# Minibinder changes at the interface with a Pasteurellaceae integrase DNA-binding domain-containing protein

The target is an integrase DNA-binding domain-containing protein from Pasteurellaceae.

Target sequence, possibly a single domain of the protein: MPRTTKPLTNTEVERSKPKEKEYSLSDGNGLTLRIKPNGSKPWLFNYYHPITKKRTNAGLGTYPALSLAQARSIREEYRSFLAQDIATGT

Starting minibinder sequence: SPYDGLTVRLDGVTLRARILSATPSLLLIRVRERDPGITYELMLDLDDQGRPVDATVRADVKEPVRRRFTVIDPNGREHTFDAVFRPQ

A model of the two together, with the target as the first chain:
Amino acid sequence: MPRTTKPLTNTEVERSKPKEKEYSLSDGNGLTLRIKPNGSKPWLFNYYHPITKKRTNAGLGTYPALSLAQARSIREEYRSFLAQDIATGT
Amino acid sequence: SPYDGLTVRLDGVTLRARILSATPSLLLIRVRERDPGITYELMLDLDDQGRPVDATVRADVKEPVRRRFTVIDPNGREHTFDAVFRPQ
């Protein structure tokens, strides 16, 4: 059975280099690091938004100010919240 | 945190929010209503100026409960919504 995503290592994140076009590295479970040509490396969390019912990317902060471990911790907080029965409001 | 001091008015009663997570796009907070003893968790969407614009709310309740929430950020900006909670 094929595997879907290997978790990132700190080394992969640290050594990621800007390229001519933007690209992403996936940690799985909705967390990605985007590497922009200008050198910015924002962390994004992808989830189904309970109100809009659409896939949504939330910006968590940028590497290295936000480390891989910190981004993972934030991802898990929101995943835990989203995994439960929820009410929505607007 | 720019959200230190954020409060939630719950049916007219102002409660302090505990910030569980703060990011540029999302805020996760906890508030506790002492009577009838319900803990609420709110995931707030933030606009590009950091203002709460939508809320997703979770609570475990023993019976159907309706509440009106007003989230008040430290700058006094408000976001109001209603939510209905049902027992599992």

All structures and binding outcomes here are computed predictions, not experimental measurements.

## Binder strands 4 and 8 and the loop beside target Gly59

Relative to the starting parent sequence, histidine in place of Ser25 and tyrosine in place of Leu27 make the predicted interaction with the target much weaker. Binder Ser25 lies against target Ala58 and Gly59, hydrogen bonding to the Gly59 backbone through both its backbone and its hydroxyl, while binder Leu27 only grazes target Tyr78. The mutant has no reliable bound structure. Histidine may be too large for this close approach, but either change could be responsible.

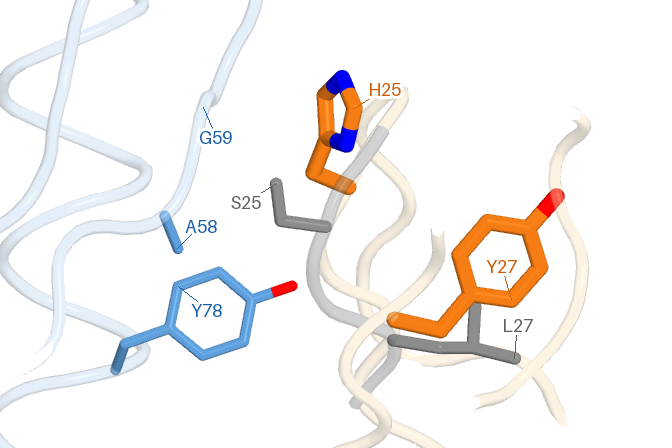
Histidine in place of Ser25 and tyrosine in place of Leu27 near target Ala58, Gly59 and Tyr78, with old side chains gray, new ones orange and target residues blue. The close-ups each come from a single predicted structure, whose polar contacts are dashed; the discussion ignores those that don't recur across predictions.

With tyrosine in place of both Leu27 and Val84, the binder is expected to bind far more loosely than the parent sequence. Position 27, on strand 4, still only brushes target Tyr78. Position 84, on strand 8, stays in marginal contact with target Ala87 and now also skims Thr88. These contacts do not explain the loss.

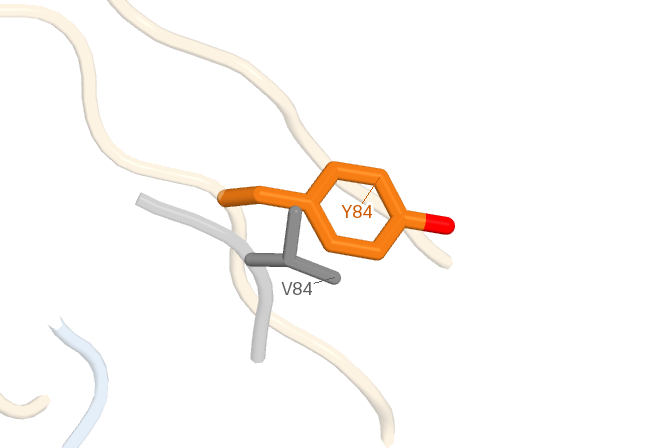
Tyrosine in place of Val84, with no target residue near enough to be drawn.

In the mutant with leucine in place of Thr80 and histidine in place of Asp82, predicted recognition of the target is much poorer than in the parent sequence. On binder strand 8, Thr80 has no stable partner and Asp82 scarcely reaches target Thr88 and Gly89. The mutant cannot be placed with confidence, and these sparse contacts do not reveal why.

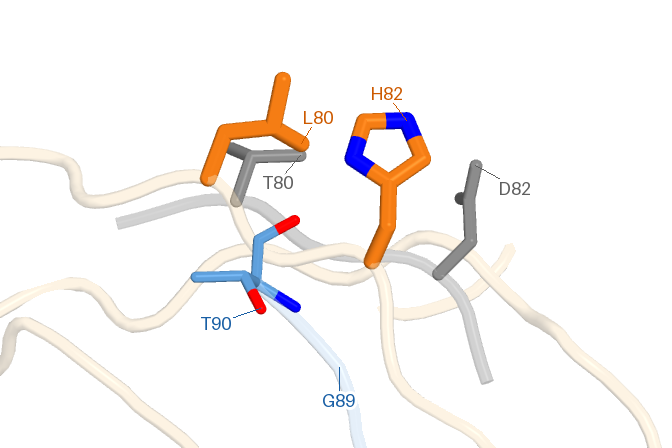
Leucine in place of Thr80 and histidine in place of Asp82, overlaid on the parent pose near target Gly89 and Thr90.

## The target helix around Glu77 and Tyr78

The effect of arginine in place of Ser21 on predicted binding is strongly negative. Ser21, on binder strand 3, hydrogen bonds to target Glu77 and Tyr78. Arginine forms a salt bridge with Glu77 and lies along target Ile74 and Tyr78, but the bond from the backbone of binder Leu28 to Tyr78 disappears. A small hydroxyl seems to suit this site better than a long side chain, even one of complementary charge.

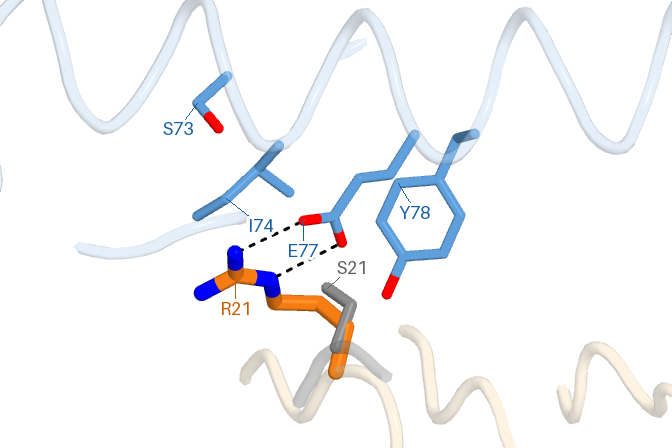
Arginine in place of Ser21, beside target Ser73, Ile74, Glu77 and Tyr78.

Relative to the parent sequence, lysine in place of Ser21 and asparagine in place of Asp54 make the modelled interaction much weaker. Lysine trades the serine's hydrogen bonds for one to target Ser73, while asparagine, on strand 6, keeps the contact with target Ile51. Binder Ser25 loses its packing and backbone pairing with target Gly59, and binder Leu26 leaves target Tyr47. A long residue at position 21 may again unsettle nearby contacts, although the asparagine could contribute.

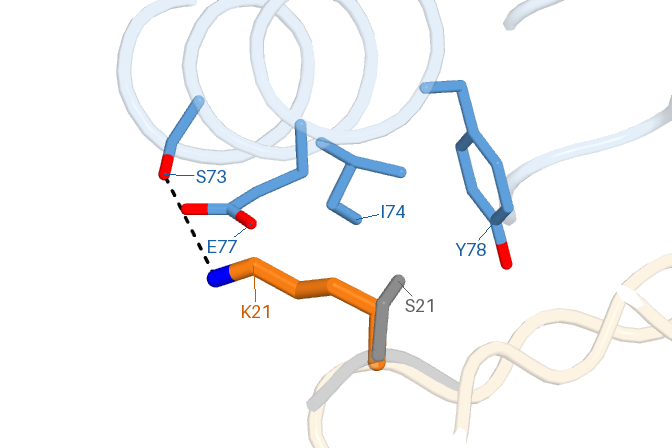
Lysine in place of Ser21, beside target Ser73, Ile74, Glu77 and Tyr78.

## The surface around target Phe81 and Asp85

With serine in place of Ala55 and phenylalanine in place of Arg58, the binder is predicted to bind much more loosely. On binder strand 6, Ala55 pairs with the backbone of target Gly89, and Arg58 rests against target Phe81, Gln84 and Ile86 while hydrogen bonding to Gln84. Phenylalanine cannot supply that bond, which may matter, but the mutant yields no dependable complex and neither change is tested alone.

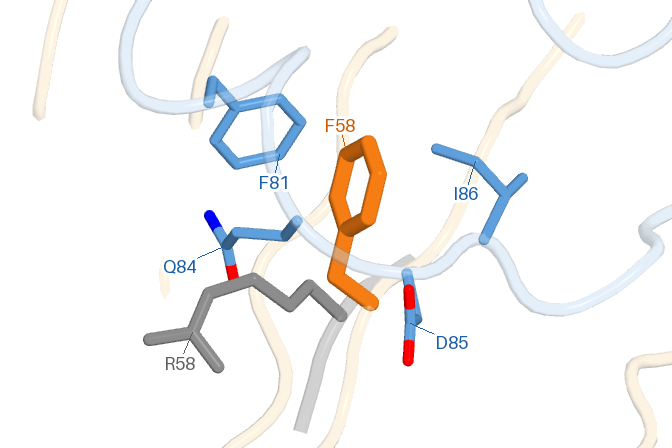
Phenylalanine in place of Arg58, near target Phe81, Gln84, Asp85 and Ile86.

In the mutant with lysine in place of Leu42, computed recognition is far poorer than in the parent sequence. Leu42, on binder strand 5, only brushes target Phe81, yet the mutant has no well-defined binding mode. So slight a contact explains little. The charge may instead disturb hydrophobic packing within the binder.

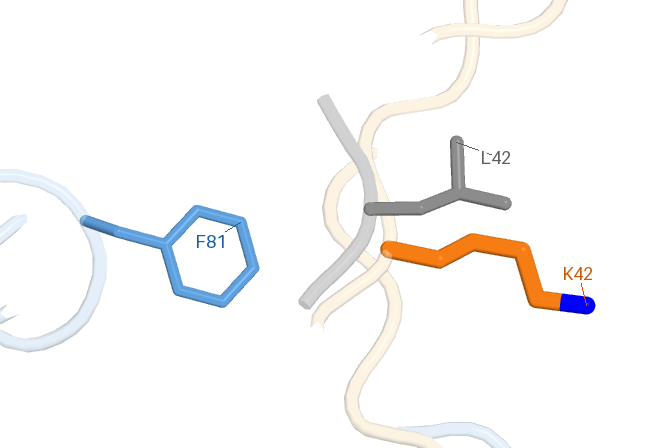
Lysine in place of Leu42, near target Phe81.

The combined effect of isoleucine in place of Leu28 and serine in place of Glu41 on predicted binding is strongly negative. Binder Leu28, on strand 4, contacts target Tyr78 and Phe81, and binder Glu41, on strand 5, also leans on Phe81. The mutant's position on the target is uncertain. Branching closer to the backbone at one site and shortening the other could leave these aromatic rings poorly covered.

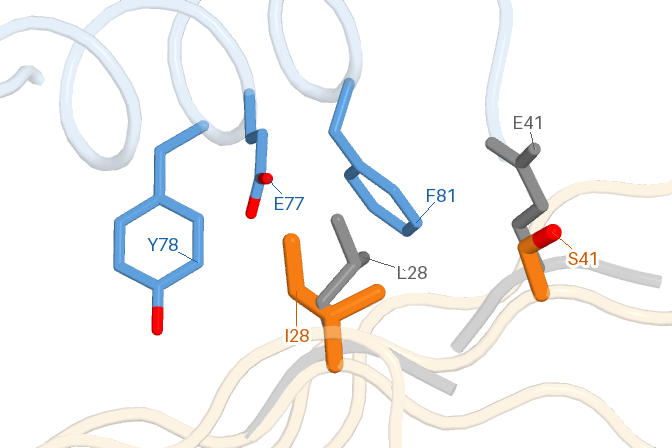
Isoleucine in place of Leu28 and serine in place of Glu41, near target Glu77, Tyr78 and Phe81.

Relative to the parent sequence, serine in place of Leu26 and leucine in place of Met43 make the predicted interaction far weaker. Binder Leu26 lies against target Tyr47, Ala58 and Tyr78, and Met43, on the next binder strand, reaches target Tyr47, Tyr78, Phe81 and Leu82. No trustworthy complex emerges for the mutant. Serine removes nonpolar surface and leucine lacks methionine's flexible reach, so either could spoil this hydrophobic cluster.

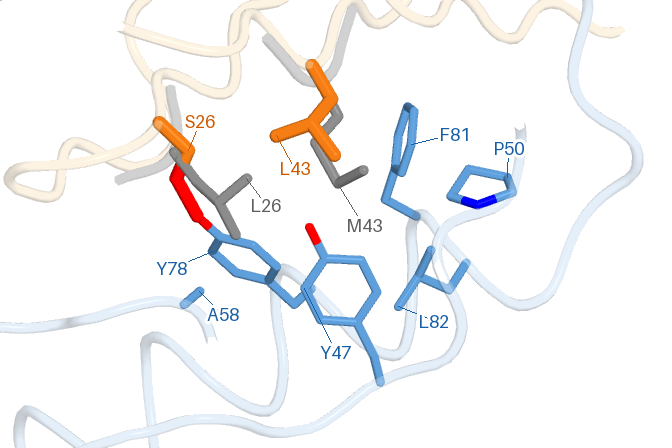
Serine in place of Leu26 and leucine in place of Met43, among target Tyr47, Pro50, Ala58, Tyr78, Phe81 and Leu82.

With tyrosine in place of Gln88, the binder is expected to bind about as before. Its terminal glutamine contacts and hydrogen bonds to target Asp85, which tyrosine hardly reaches. That bond appears to be worth little, as is common at a chain end. The starting design remains the parent sequence.

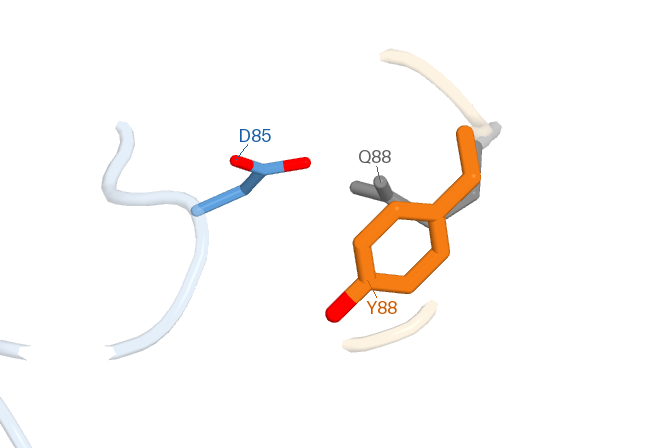
Tyrosine in place of Gln88, near target Asp85.

## The flanks at target His49, Leu60 and Thr88

In the mutant with tyrosine in place of Pro24 and serine in place of Thr56, predicted recognition is improved over the parent sequence. Binder loop position 24 moves its contact from target Leu60 to Gly61. On strand 6, serine keeps target Phe81 but gives up Pro50 and Ile86. Binder Met43 now reaches Pro50, and binder Val84 gains a backbone hydrogen bond with target Thr88. The smaller serine may let the target's tail settle against strand 8, though its role is not isolated. Both changes are carried forward.

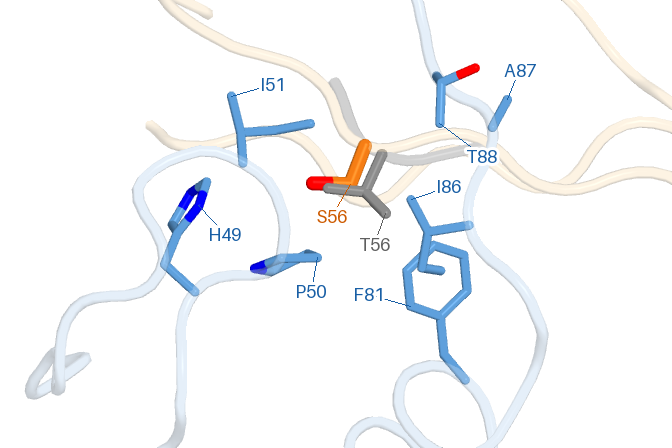
Serine in place of Thr56, with nearby target residues including Pro50, Phe81, Ile86 and Thr88.

The effect of leucine in place of Asp54 on modelled binding is strongly negative. In the new parent sequence, this strand 6 residue has no persistent target contact, and the mutant cannot be positioned reliably. The contacts offer no explanation, and the aspartate stays.

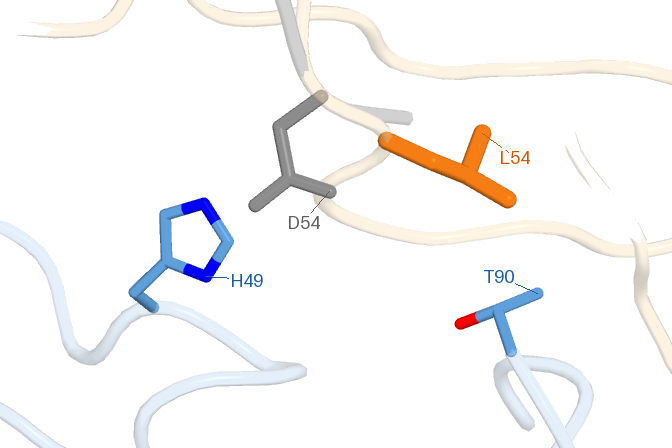
Leucine in place of Asp54, overlaid on the parent pose near target His49 and Thr90.

Relative to the parent sequence, proline in place of Tyr24 and tyrosine in place of Val84 make the predicted interaction stronger. The restored proline returns to target Leu60, while binder Tyr84 keeps the backbone bond with target Thr88 and adds packing against Thr90. Binder Asp45 gains a hydrogen bond to target Tyr47, and binder Met43 leaves target Pro50. Both changes are kept, and either may account for the gain. The earlier loss involving Tyr84 may therefore reflect its companions in that binder, Tyr27 or Thr56.

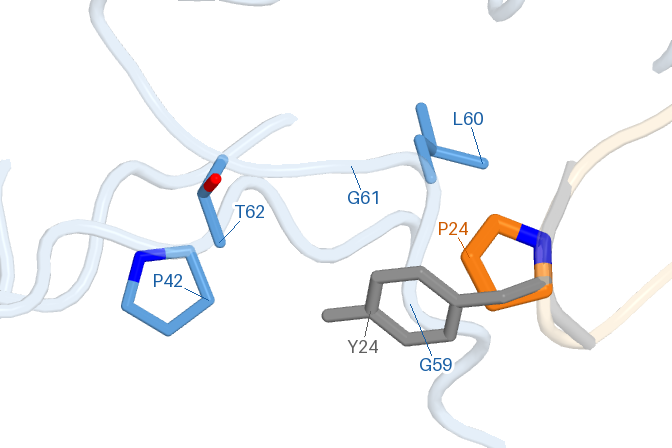
Proline in place of Tyr24, near target Pro42, Gly59, Leu60, Gly61 and Thr62.

With arginine in place of Glu41 and glutamate in place of Asp45, the binder is predicted to bind far more loosely. Both strand 5 positions keep their target partners: Phe81 for position 41, and Tyr47 and His49 for position 45. Binder Met43 and Arg58 even gain contacts with target Pro50 and Ile86, respectively, but binder Tyr84 loses its hold on target Thr88 and Thr90. The reversed charge or the longer acid may shift the binder's sheet at the expense of that edge.

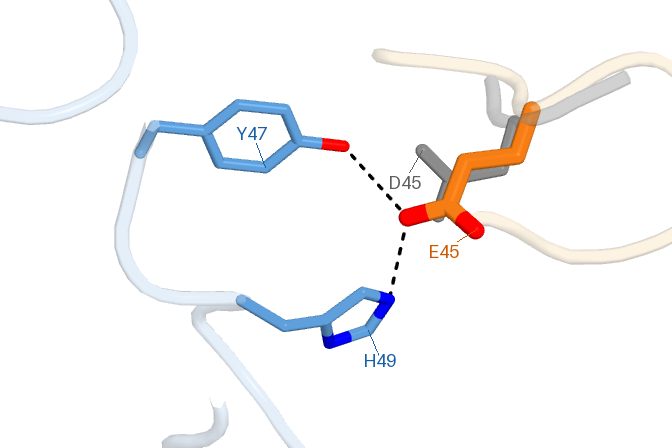
Glutamate in place of Asp45, beside target Tyr47 and His49.

In the mutant with valine in place of Thr23, predicted recognition is improved over the parent sequence. At this strand 3 position, both residues sit against target Leu60 and Ile74. Valine has nearly the same shape but carries a methyl instead of the hydroxyl, which probably suits these nonpolar partners. The gain comes despite a lost hydrogen bond between the backbone of binder Leu26 and target Tyr78. Val23 joins the parent sequence.

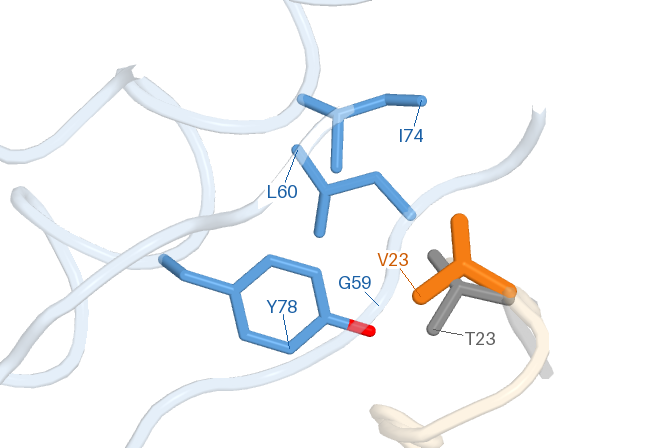
Valine in place of Thr23, near target Gly59, Leu60, Ile74 and Tyr78.

## The target's tail and the strand edge at Gly59

The effect of glycine in place of both Ala55 and Tyr84 on computed binding is negative. Binder position 55 still just skims target Ile51, and position 84 retains its backbone bond with target Thr88. Further away, target Tyr47 loses both the packing of binder Leu26 and the hydrogen bond from binder Asp45. Glycine tends to destabilize strands, so a more flexible sheet is a plausible cause.

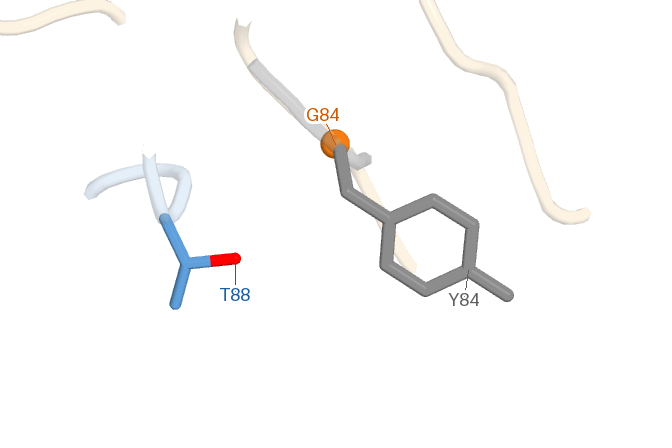
Glycine in place of Tyr84, beside target Thr88.

Relative to the parent sequence, lysine in place of Arg58 and valine in place of Tyr84 make the predicted interaction much weaker. Lysine still rests on target Phe81 and Gln84 but loses the hydrogen bond to Gln84. Valine only grazes target Ala87, and the backbone bond to target Thr88 is gone. New packing of binder Met43 on target Pro50 and binder Asp45 on target His49 does not compensate. A poorer grip on the tail may be the cause, although Val84 makes the Thr88 bond in an earlier mutant and cannot be singled out.

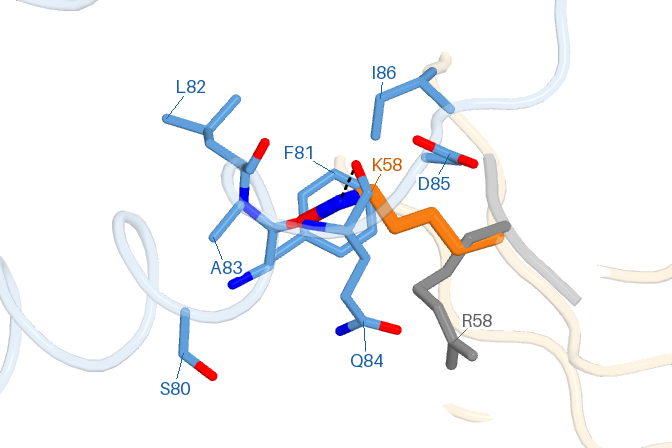
Lysine in place of Arg58, with nearby target residues including Phe81, Gln84 and Ile86.

With tyrosine in place of Pro24 as the only change, the binder is expected to bind far more loosely. Tyrosine exchanges proline's packing on target Leu60 and Gly61 for a backbone bond to Gly59, while binder Ser25 loses its bonds to Gly59 and its contact with target Ala58. The loss comes even though binder Met43 reaches target Pro50 and binder Asp82 pairs with the backbone of target Gly89. Proline probably holds this loop in register. The earlier gain with Tyr24 may thus owe more to Ser56, although the surrounding sequence differs.

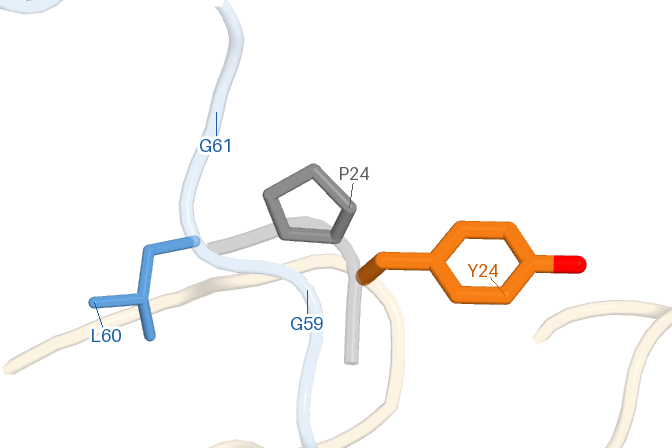
Tyrosine in place of Pro24, beside target Gly59, Leu60 and Gly61.

## The whole interface

The best design has valine in place of Thr23, serine in place of Thr56 and tyrosine in place of Val84. It is predicted to bind far better than the starting design, and its interface is modelled with confidence.

Final minibinder sequence: SPYDGLTVRLDGVTLRARILSAVPSLLLIRVRERDPGITYELMLDLDDQGRPVDASVRADVKEPVRRRFTVIDPNGREHTFDAYFRPQ

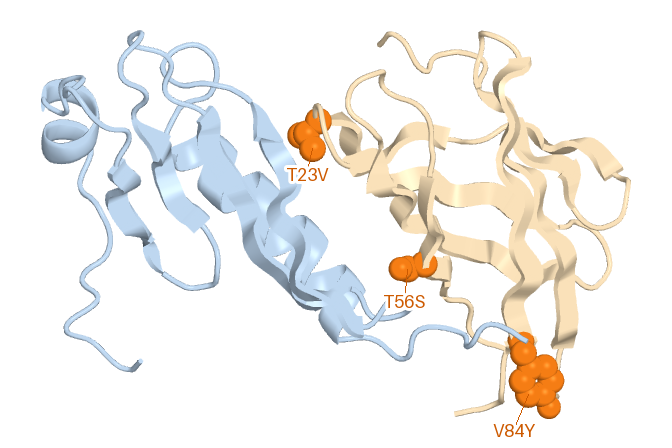
The final complex, with the target pale blue, the binder pale orange and side chains that differ from the start as orange spheres.

The predictions favor a binder that covers the target's hydrophobic patch of Tyr47, Tyr78, Phe81 and Leu82 with nonpolar side chains, here binder Leu26, Leu28 and Met43, with Glu41 alongside. Beside target Leu60 and Ile74, they favor a compact nonpolar residue, and binder Val23 is the only gain traced to a single change. Around this core they favor short polar side chains: binder Ser21 for target Glu77 and Tyr78, binder Asp45 for target Tyr47 and His49, and binder Ser25, preceded by a rigid Pro24, for the backbone of target Gly59.

Along the target's tail, the favored arrangement has binder Arg58 hydrogen bonding to target Gln84, and the backbones of binder Val57 and Tyr84 pairing with target Ala87 and Thr88. A small serine at binder position 56 and an aromatic residue at 84 belong to this arrangement, although, as for many of these positions, the evidence comes from paired changes.

The predictions disfavor long basic side chains at binder position 21, bulky residues that displace Ser25, and the paired changes that trim the hydrophobic core or put glycine into the strands. They also disfavor lysine at position 42 and leucine at position 54, so a binder residue with little target contact is not necessarily free to change.